Scientist: The target is a VOC family protein from a Thorarchaeota archaeon, and the binder is a 64-residue minibinder. Here are the two starting sequences.

Target: MSRVYYFEMPVEDFERAIEFYETVFGWKITRSERPSGPYYSVNTGDDTKPGINGSFFKKEEGWSSVSNVINVDDIDDCITKLQELGGEIVFPKTTINGVGYLAYFKDTEGNTFGMMQNDPEAKSKDGM
Starting binder: ENKFEKLFKDYFEFFRFLIKLFQSGEYKNMNFEDFVKKVKEKVGDEDMPPEDFLRDFFDVLKKH

Here is the predicted structure of the unmutated complex.
């Protein structure tokens, strides 16, 4: 079984969304300044509670829905199956040294999600 | 923080850019220097991934 373990949430007005989620659900939302614009980390609970953390991103055309990242046991098997069932890879499997393998896909419903297989021994072709 | 949260925290804008670039097909006419320039335009100098990281993703793009 594969769990969602990270979410990416589109936001139009950051201050309004921060007030909403902090007030209603007690989320801790941290702003970091970046040249590409502010980044918002979303902590929904401490590590002792069941749940997932995420981020806010600026809503824009083509990126207006929540995106999940799914932790998978066998990314190659998932790629094969999703393509057989009408899904589409929208960014191909890529090795991330010391972390694992990442891909993005569009499901049969038009959602764009990420999937990642953990592998602390993962190395790219030129990796050390 | 775990490695996955840090990865997405650090490189979220880069990953979004990669998805757009892949879907548009514009990478097919880019060399690595063009790719680096485009990434810099999107994320800025201070948020640039390391060159070997950029090379790995570019190589994946060029295979497809």
């Amino acid at each position: 079984m594969s769990r969602v373990y990270y979410f990416e949430m589109p936001v139009e007005d950051f201050e309004r969304a921060i007030e909403f989620y902090e007030t209603v659900f007690g989320w801790k939302i941290t702003r970091s300044e970046r040249p590409s614009g502010p980044y918002y980390s979303v902590n929904t609970g401490d590590d002792t509670k069941p749940g997932i953390n995420g981020s806010f991103f600026k809503k824009e055309e083509g990126w207006s829905s929540v995106s999940n990242v799914i932790n998978v046991d066998d990314i190659d098997d998932c790629i094969t199956k999703l393509q057989e069932l009408g899904g589409e890879i929208v960014f191909p499997k890529t090795t991330i040294n010391g972390v694992g393998y990442l891909a993005y896909f569009k499901d049969t419903e038009g959602n764009t999600f990420g999937m990642m297989q953990n592998d602390p021994e993962a190395k790219s072709k030129d990796g050390m | 923080e775990n490695k996955f949260e840090k990865l997405f925290k650090d490189y979220f804008e880069f990953f979004r850019f990669l998805i757009k670039l892949f879907q548009s097909g514009e990478y097919k006419n880019m060399n690595f220097e063009d790719f680096v320039k485009k990434v810099k335009e999107k994320v800025g100098d201070e948020d640039m991934p390391p060159e070997d990281f950029l090379r790995d993703f570019f190589d994946v793009l060029k295979k497809h």

How does this design sit on the target?

Colleague: Mostly through helix 1, with helix 3 beside it. From helix 1, the binder's F4, L7, F8, F12, F15, I19 and F22 meet a largely greasy face that includes the target's Y5, V69, I96, L102, Y104 and M116. Binder R16 and K20 both form salt bridges with target E60. From helix 3, F53, F57, V60 and L61 cover the target's F91, P92, T94 and I96. Both the structures and the verdicts on binding here come from computation, not from measurement.

Scientist: Take a mutant with two substitutions, F12→G and F53→M. In the starting design, F12 packs against target E8, Y39 and F57, while F53 packs against target I96.

Colleague: This mutant is predicted to bind more tightly, so both substitutions enter the template. Yet G12 keeps only a light touch on target E8, and M53 only grazes I96. The gains lie elsewhere: binder R16 now forms a salt bridge with target E8, K42 forms one with E60, and V60 reaches F91. Perhaps the added charge pairing outweighs the lost packing, though the pair can't be separated.

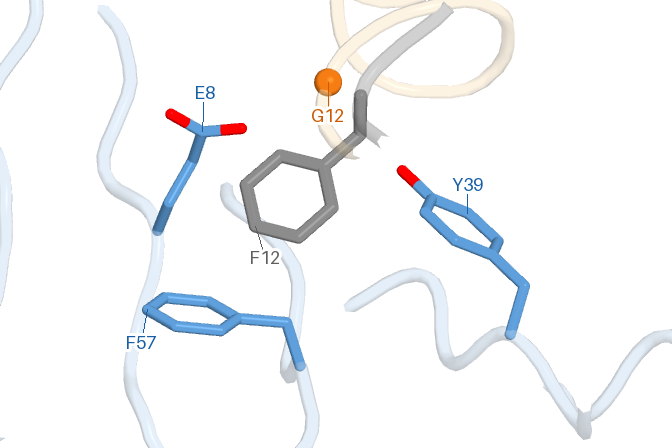
Close-up of F12→G, with the old side chain in gray, the new residue in orange and target residues E8, Y39 and F57 in blue. Only one of the repeated predictions is pictured each time, with dashes for its possible hydrogen bonds; the text follows the consensus of the predictions, so the two can differ.

Scientist: Next, L7→M with G12→W. L7 packs on the target's I96 and M116, and G12 has only that light contact with E8.

Colleague: The modelled interface deteriorates, and the template stays as it is. M7 holds both of its partners, and W12 packs on target E8, Y39 and F57, much as the original phenylalanine did. Meanwhile binder F4 loses V99 and N118, and F15 loses Y104. A plausible reading is that so large a side chain at 12 disturbs its neighbours, but L7→M may contribute.

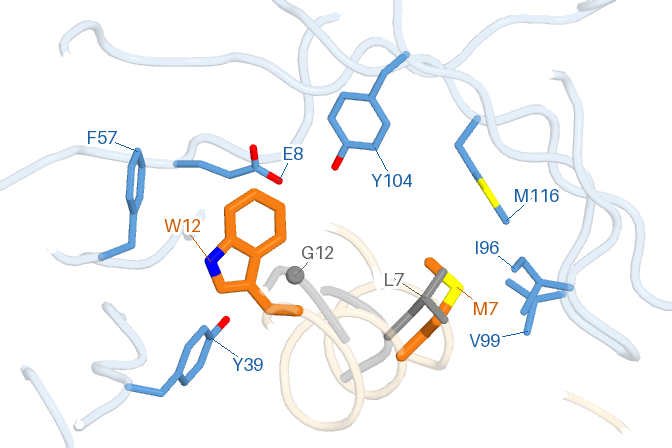
Close-up of L7→M and G12→W near target residues E8, Y39, F57, I96, V99, Y104 and M116.

Scientist: What about D47→Y and D56→N? In the template, D47 hydrogen-bonds to target S36, and D56 lies loosely near T94, N97 and S124.

Colleague: It is a better predicted binder, and the template takes on both. N56 hydrogen-bonds to the backbone of target T95 and to N97, while Y47 packs on R34. There are costs: binder I19 and Q23 come off V90, and K42 loses its salt bridge with E60. A neutral amide probably suits this polar spot better than a charged acid, although the gain belongs to the pair.

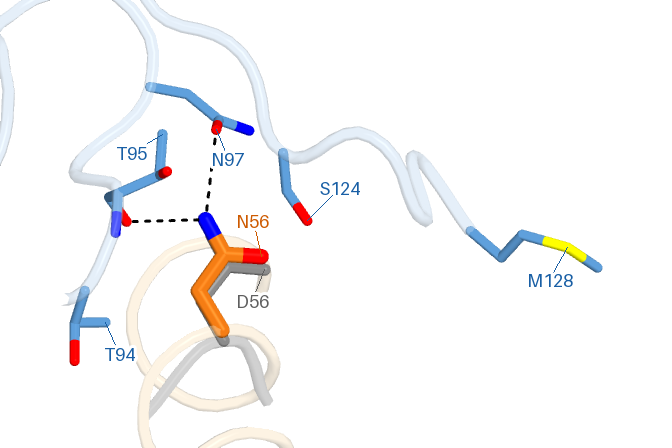
Close-up of D56→N with target residues T94, T95, N97, S124 and M128.

Scientist: Now D10→L and M53→V. D10 is lightly in contact with target R34, and M53 with I96.

Colleague: This mutant scores below the template, so neither is kept. V53 actually packs more firmly on target I96, and L10 still grazes R34. Around them, binder F8 loses L102 and K9 loses Y39. One possible factor is charge: leucine cannot complement the positive R34 as an aspartate can.

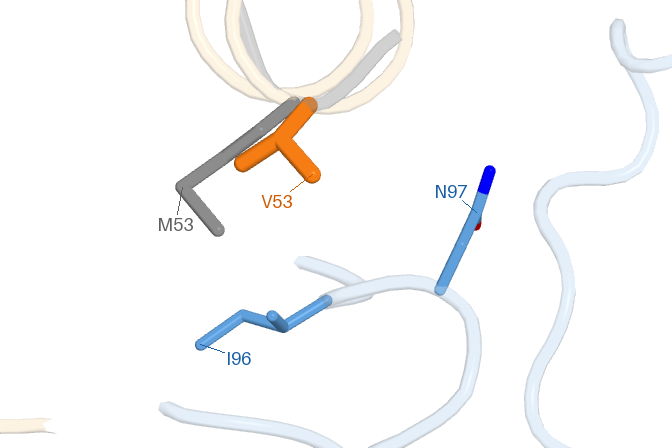
Close-up of M53→V beside target residues I96 and N97.

Scientist: Then F22→Y together with Y47→D, which restores the original residue at 47. F22 packs on target V90, F91 and P92, and Y47 on R34.

Colleague: Predicted binding is essentially unchanged, and the template stands. Y22 keeps all three partners, so the extra hydroxyl seems tolerated. D47 packs on target R34 and P35. Binder D10 gains a salt bridge with R34, but E13 gives up its hydrogen bond to S36 and ends up near the like-charged E60. Those changes may offset one another.

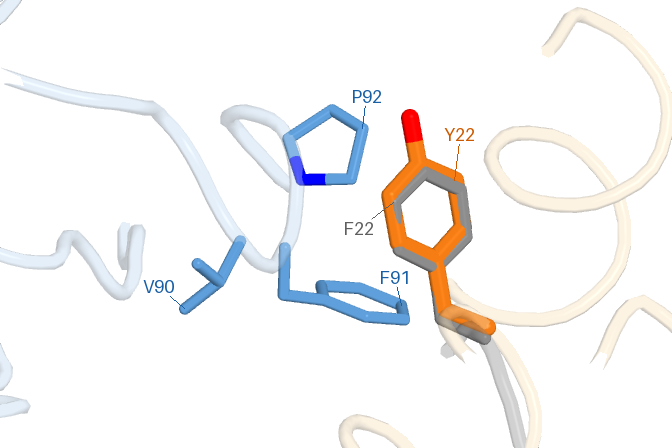
Close-up of F22→Y with target residues V90, F91 and P92.

Scientist: Two leucines are next, L18→A and L61→M. Both pack on target F91.

Colleague: The modelled interface improves, and both substitutions join the template. A18 and M61 still pack on F91, and binder I19 now packs there too, while M53 settles on I96. In exchange, L7 loses I96 and V60 loses F91. The smaller alanine may leave room for I19 at that ring, but the two changes arrive together.

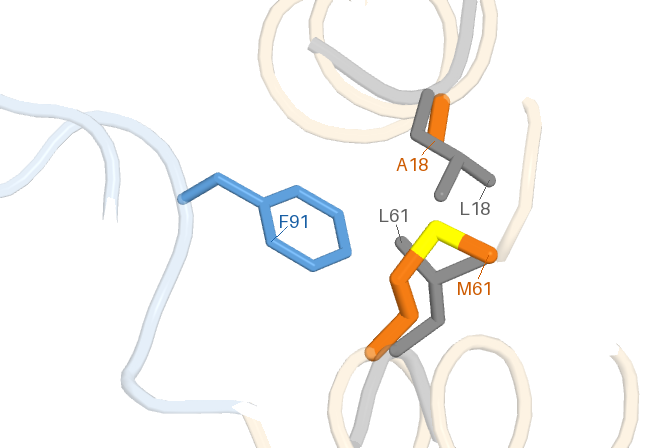
Close-up of L18→A and L61→M around target residue F91.

Scientist: Consider R16→A with F57→L. Binder R16 has its salt bridge with target E8 and packs on the target's F57 and W63. Binder F57 packs on target F91, T94 and I96.

Colleague: This one is predicted to diminish binding by a large margin, and the template is unchanged. A16 retains only W63. L57 keeps F91 and T94 and picks up P92, but drops I96. Nearby, binder F22 and M61 both come away from F91. Alanine has no charge to pair with E8, which probably hurts, but the loss of the aromatic ring at 57 could matter as well.

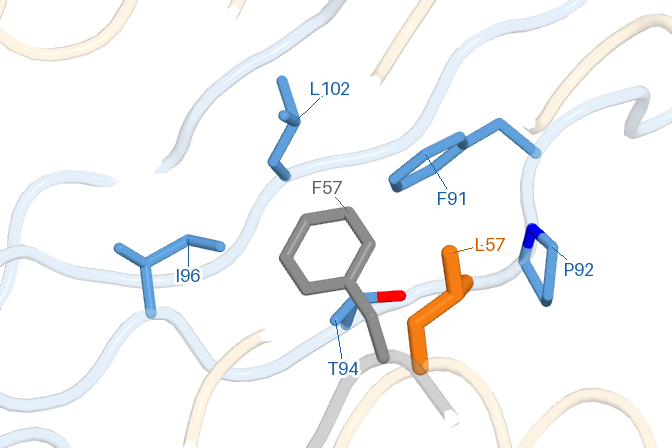
Close-up of F57→L with target residues F91, P92, T94, I96 and L102.

Scientist: And F4→W with Y47→W? F4 packs on target Y5, V99 and N118, and Y47 on R34.

Colleague: It scores level with the template, which is retained. W4 keeps Y5 and N118, adds a hydrogen bond to N118, and trades V99 for M116. W47 still packs on R34. Each swap replaces one aromatic with another, which may be why so little changes.

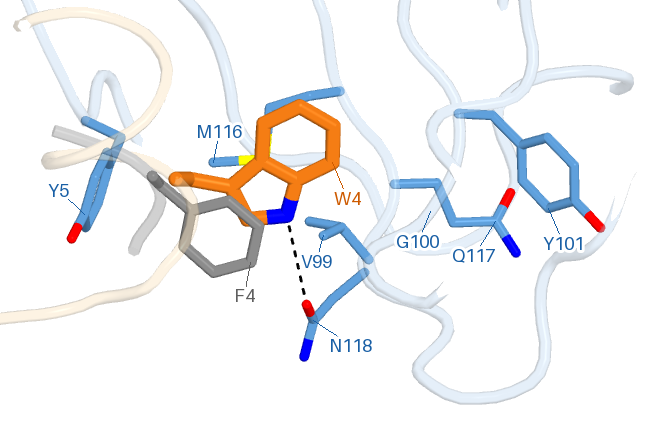
Close-up of F4→W with target residues Y5, V99, G100, Y101, M116, Q117 and N118.

Scientist: Position 16 again, this time R16→P, along with M61→H. R16 holds target E8, F57 and W63, and M61 packs on F91.

Colleague: The mutant is a far poorer predicted binder, and neither substitution is kept. P16 touches only W63, and H61 has no lasting contact with the target. Binder F4 also loses V99 and N118, though it gains V69. Proline lacks arginine's charge and fits poorly inside a helix, a likely handicap here, but histidine's loss of F91 is mixed in.

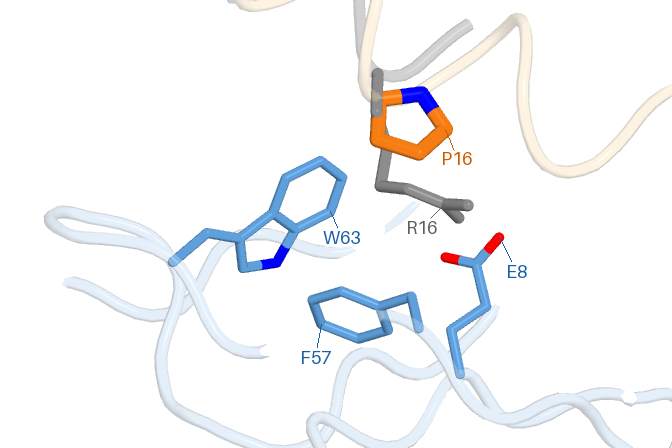
Close-up of R16→P with target residues E8, F57 and W63.

Scientist: How about K9→E and F57→S? The backbone of K9 hydrogen-bonds to target R34, and its side chain packs on Y39. Binder F57 still covers F91, T94 and I96.

Colleague: It is predicted to bind more weakly, so the template holds. E9 keeps both of K9's contacts. S57, by contrast, only brushes F91 and T94 and misses I96, while binder F22 loses F91 and V60 loses T94. Serine is small and polar, a poor replacement for a greasy ring on this surface, though the charge reversal at 9 may also play a part.

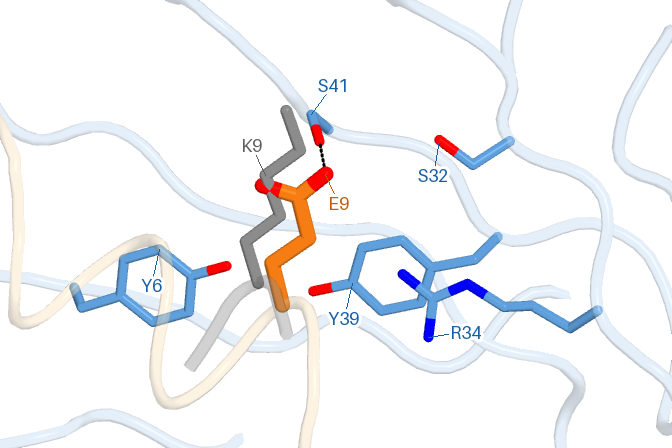
Close-up of K9→E with target residues Y6, S32, R34, Y39 and S41.

Scientist: Next is F4→L with V43→N. F4 is on target Y5, V99 and N118, and V43 has no steady contact.

Colleague: There is no real change in predicted binding, and the template carries on. L4 packs on Y5, M116 and N118, and N43 just reaches P35. Position 4 seems to accept a greasy side chain with or without a ring.

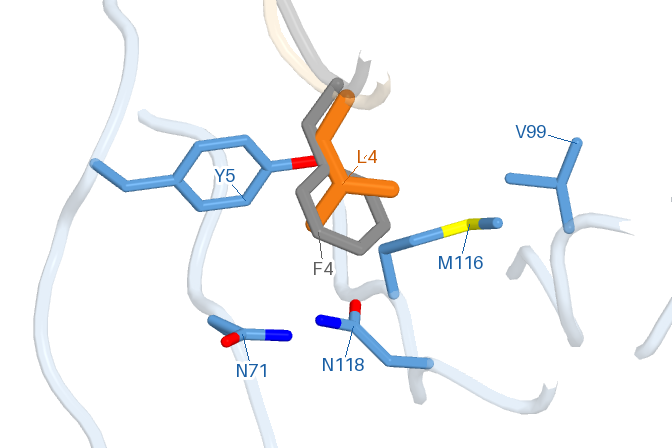
Close-up of F4→L with target residues Y5, N71, V99, M116 and N118.

Scientist: Try R16→Q and M53→F. R16 has the E8 salt bridge plus packing on target F57 and W63, and M53 packs on I96.

Colleague: The modelled interface deteriorates badly, and both are dropped. Q16 still packs on F57 and W63 and hydrogen-bonds to E8, and F53 stays on I96. So most direct contacts survive. What disappears is the positive charge facing E8, a likely part of the loss, while the larger ring at 53 may add to it.

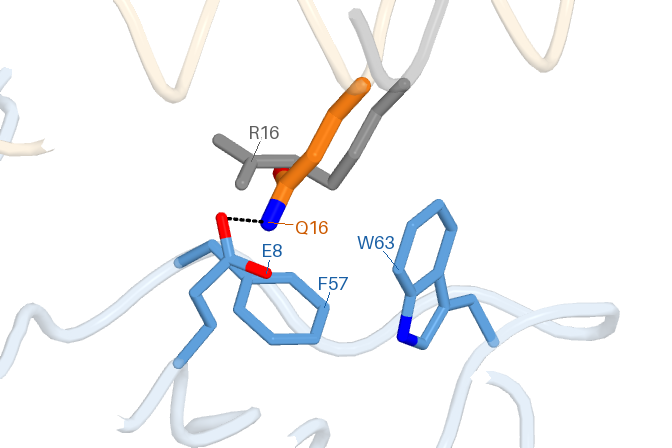
Close-up of R16→Q with target residues E8, F57 and W63.

Scientist: Now Q23→I and N56→Y. Q23 packs on target V90 and hydrogen-bonds to its backbone. N56 bonds to the backbone of T95 and to N97 and S124.

Colleague: This mutant scores far below the template, which stays put. I23 hardly meets V90 and can't replace the side-chain hydrogen bond. Y56 keeps a bond to N97 and packs on N97 and S124, but loses the one to T95. Lost polar contacts at both sites probably contribute, in unknown shares.

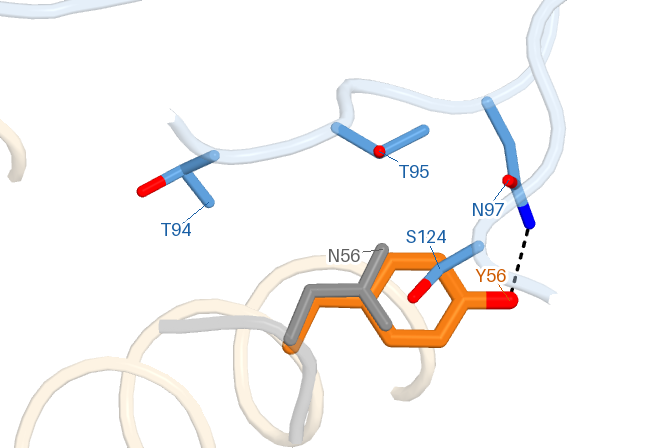
Close-up of N56→Y with target residues T94, T95, N97 and S124.

Scientist: What if position 16 keeps its charge, as R16→K, with N56→L alongside? The old contacts are the same as before: E8, F57 and W63 for R16, and T95, N97 and S124 for N56.

Colleague: Predicted binding is weaker again, and the template remains. K16 reproduces all of arginine's listed contacts, including the salt bridge. L56 packs on T95 and S124 but makes no hydrogen bonds, and binder D52 loses N97. The greasy leucine at a polar site is the likelier weak point, though the pair doesn't prove it.

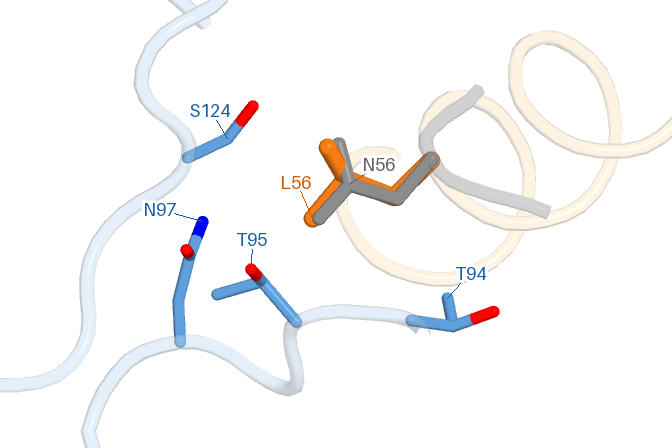
Close-up of N56→L with target residues T94, T95, N97 and S124.

Scientist: And R16→P with N56→S, a small polar residue at 56?

Colleague: It is predicted to bind much more weakly, and nothing is carried over. P16 is left with W63 alone. S56 keeps its bond to the backbone of T95 but loses N97 and S124. Elsewhere, binder F8 loses L102 and M53 loses I96. The missing charge at 16 and the shorter side chain at 56 may both count.

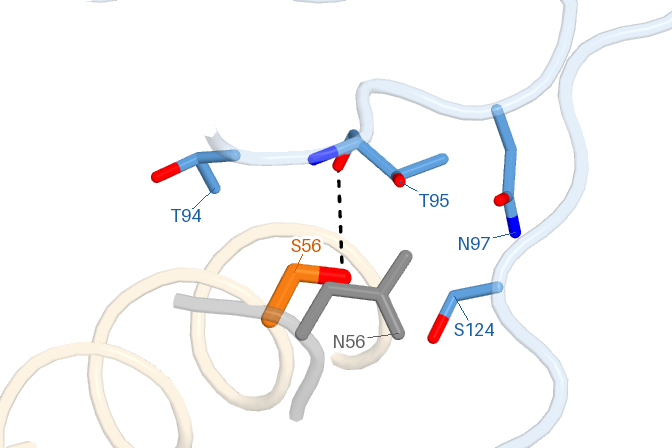
Close-up of N56→S with target residues T94, T95, N97 and S124.

Scientist: Then I19→G and M53→L. I19 packs on target W63, F91 and Y104, and M53 on I96.

Colleague: The result is a far poorer predicted binder, and the template is untouched. G19 only skims V90 and F91, while L53 still packs on I96. Binder L7 and F15 gain I96, but that doesn't rescue the score. Glycine has no side chain to fill the space among those aromatic residues, which is probably a large part of it.

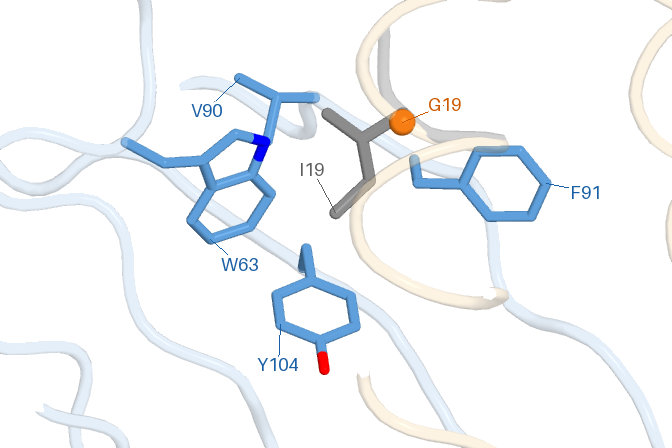
Close-up of I19→G with target residues W63, V90, F91 and Y104.

Scientist: Next, F8→Q and E13→F. F8 packs on target Y5, Y6, V69 and L102, and E13 hydrogen-bonds to S36.

Colleague: The two come out about even, so the template is kept. Q8 gives up L102 but hydrogen-bonds to Y5 and Y104, and F13 packs on S36 in place of the bond. New polar contacts at 8 may make up for the lost greasy one.

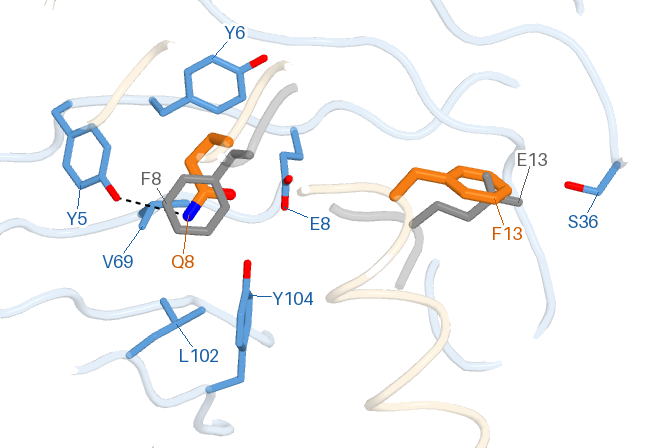
Close-up of F8→Q and E13→F with target residues Y5, Y6, E8, S36, V69, L102 and Y104.

Scientist: K3→E with I19→V? K3 has no steady contact, and I19 is on W63, F91 and Y104.

Colleague: It scores above the template, and both substitutions are adopted. V19 keeps all three partners, and E3 touches nothing. Binder L7 and F15 gain I96, and the backbone of R16 hydrogen-bonds to W63, while M53 and F57 lose I96. The contacts don't clearly explain the gain; similar shifts accompany I19→G, which fares far worse.

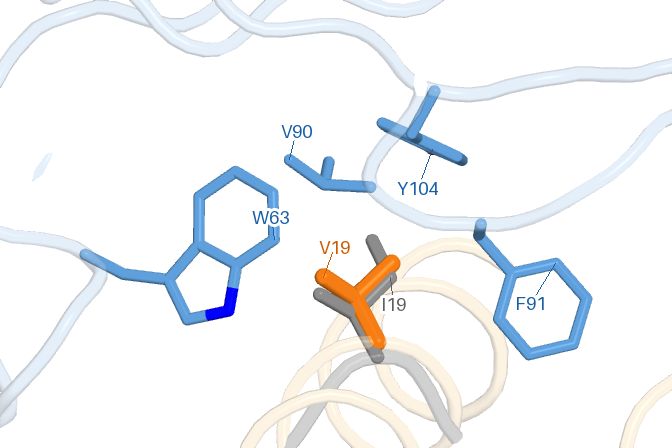
Close-up of I19→V with target residues W63, V90, F91 and Y104.

Scientist: Now F4→I and E41→G. In the current template F4 packs on target Y5, M116 and N118, and E41 has no steady contact.

Colleague: This mutant is predicted to boost binding, and both substitutions go into the template. I4 packs on Y5, V69, N71 and M116, and binder N2 hydrogen-bonds to the backbone of Y5. Greasiness alone isn't the reason, since leucine at 4 only draws level. The reach to V69 and N71 may help, and E41→G can't be excluded.

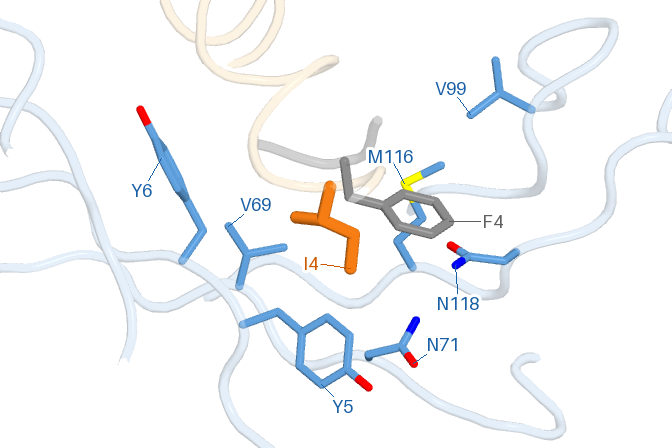
Close-up of F4→I with target residues Y5, Y6, V69, N71, V99, M116 and N118.

Scientist: Where does that leave the sequence?

Colleague: That mutant is the overall best, predicted to bind far better than the starting design, and its modelled placement is confident. It differs by K3→E, F4→I, F12→G, L18→A, I19→V, E41→G, D47→Y, F53→M, D56→N and L61→M.

Final binder: ENEIEKLFKDYGEFFRFAVKLFQSGEYKNMNFEDFVKKVKGKVGDEYMPPEDMLRNFFDVMKKH

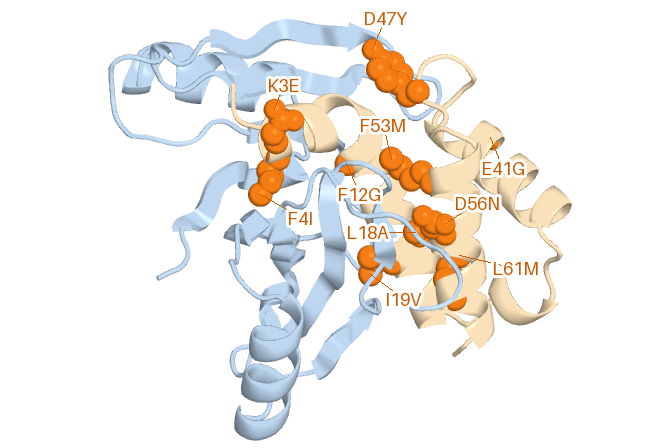
The whole final complex, with the target in pale blue, the binder in pale orange, and the side chains that differ from the start as orange spheres.

Scientist: So what does this target want from a binder?

Colleague: The predictions favor a greasy helix 1 with one well-placed positive charge. R16 pairs with target E8 and packs on F57 and W63. Alanine, proline and glutamine there all come with large losses, and even lysine comes with a loss, though always beside a second substitution. Position 19 wants a branched, greasy side chain among W63, F91 and Y104; valine serves, and glycine looks costly. Isoleucine is favored at 4, while at 8 phenylalanine and glutamine look interchangeable.

Scientist: And the rest of the surface?

Colleague: Around target F91, P92 and T94, the predictions favor an aromatic at 22, where phenylalanine and tyrosine look equal, and phenylalanine at 57, where leucine and serine both sit in weaker mutants. Small A18 and flexible M61 go well beside them. Position 56 wants asparagine, for T95 and N97; tyrosine, leucine and serine all accompany losses. Q23 is worth keeping for its contact with V90. At 53, methionine is in the best design, but valine, leucine and phenylalanine also reach I96, so contacts don't explain that preference. What to avoid is bulk at 12, an uncharged residue at 16, and a greasy one at 56. Since every mutant pairs two substitutions, these are leanings, and testing each change alone would sharpen them.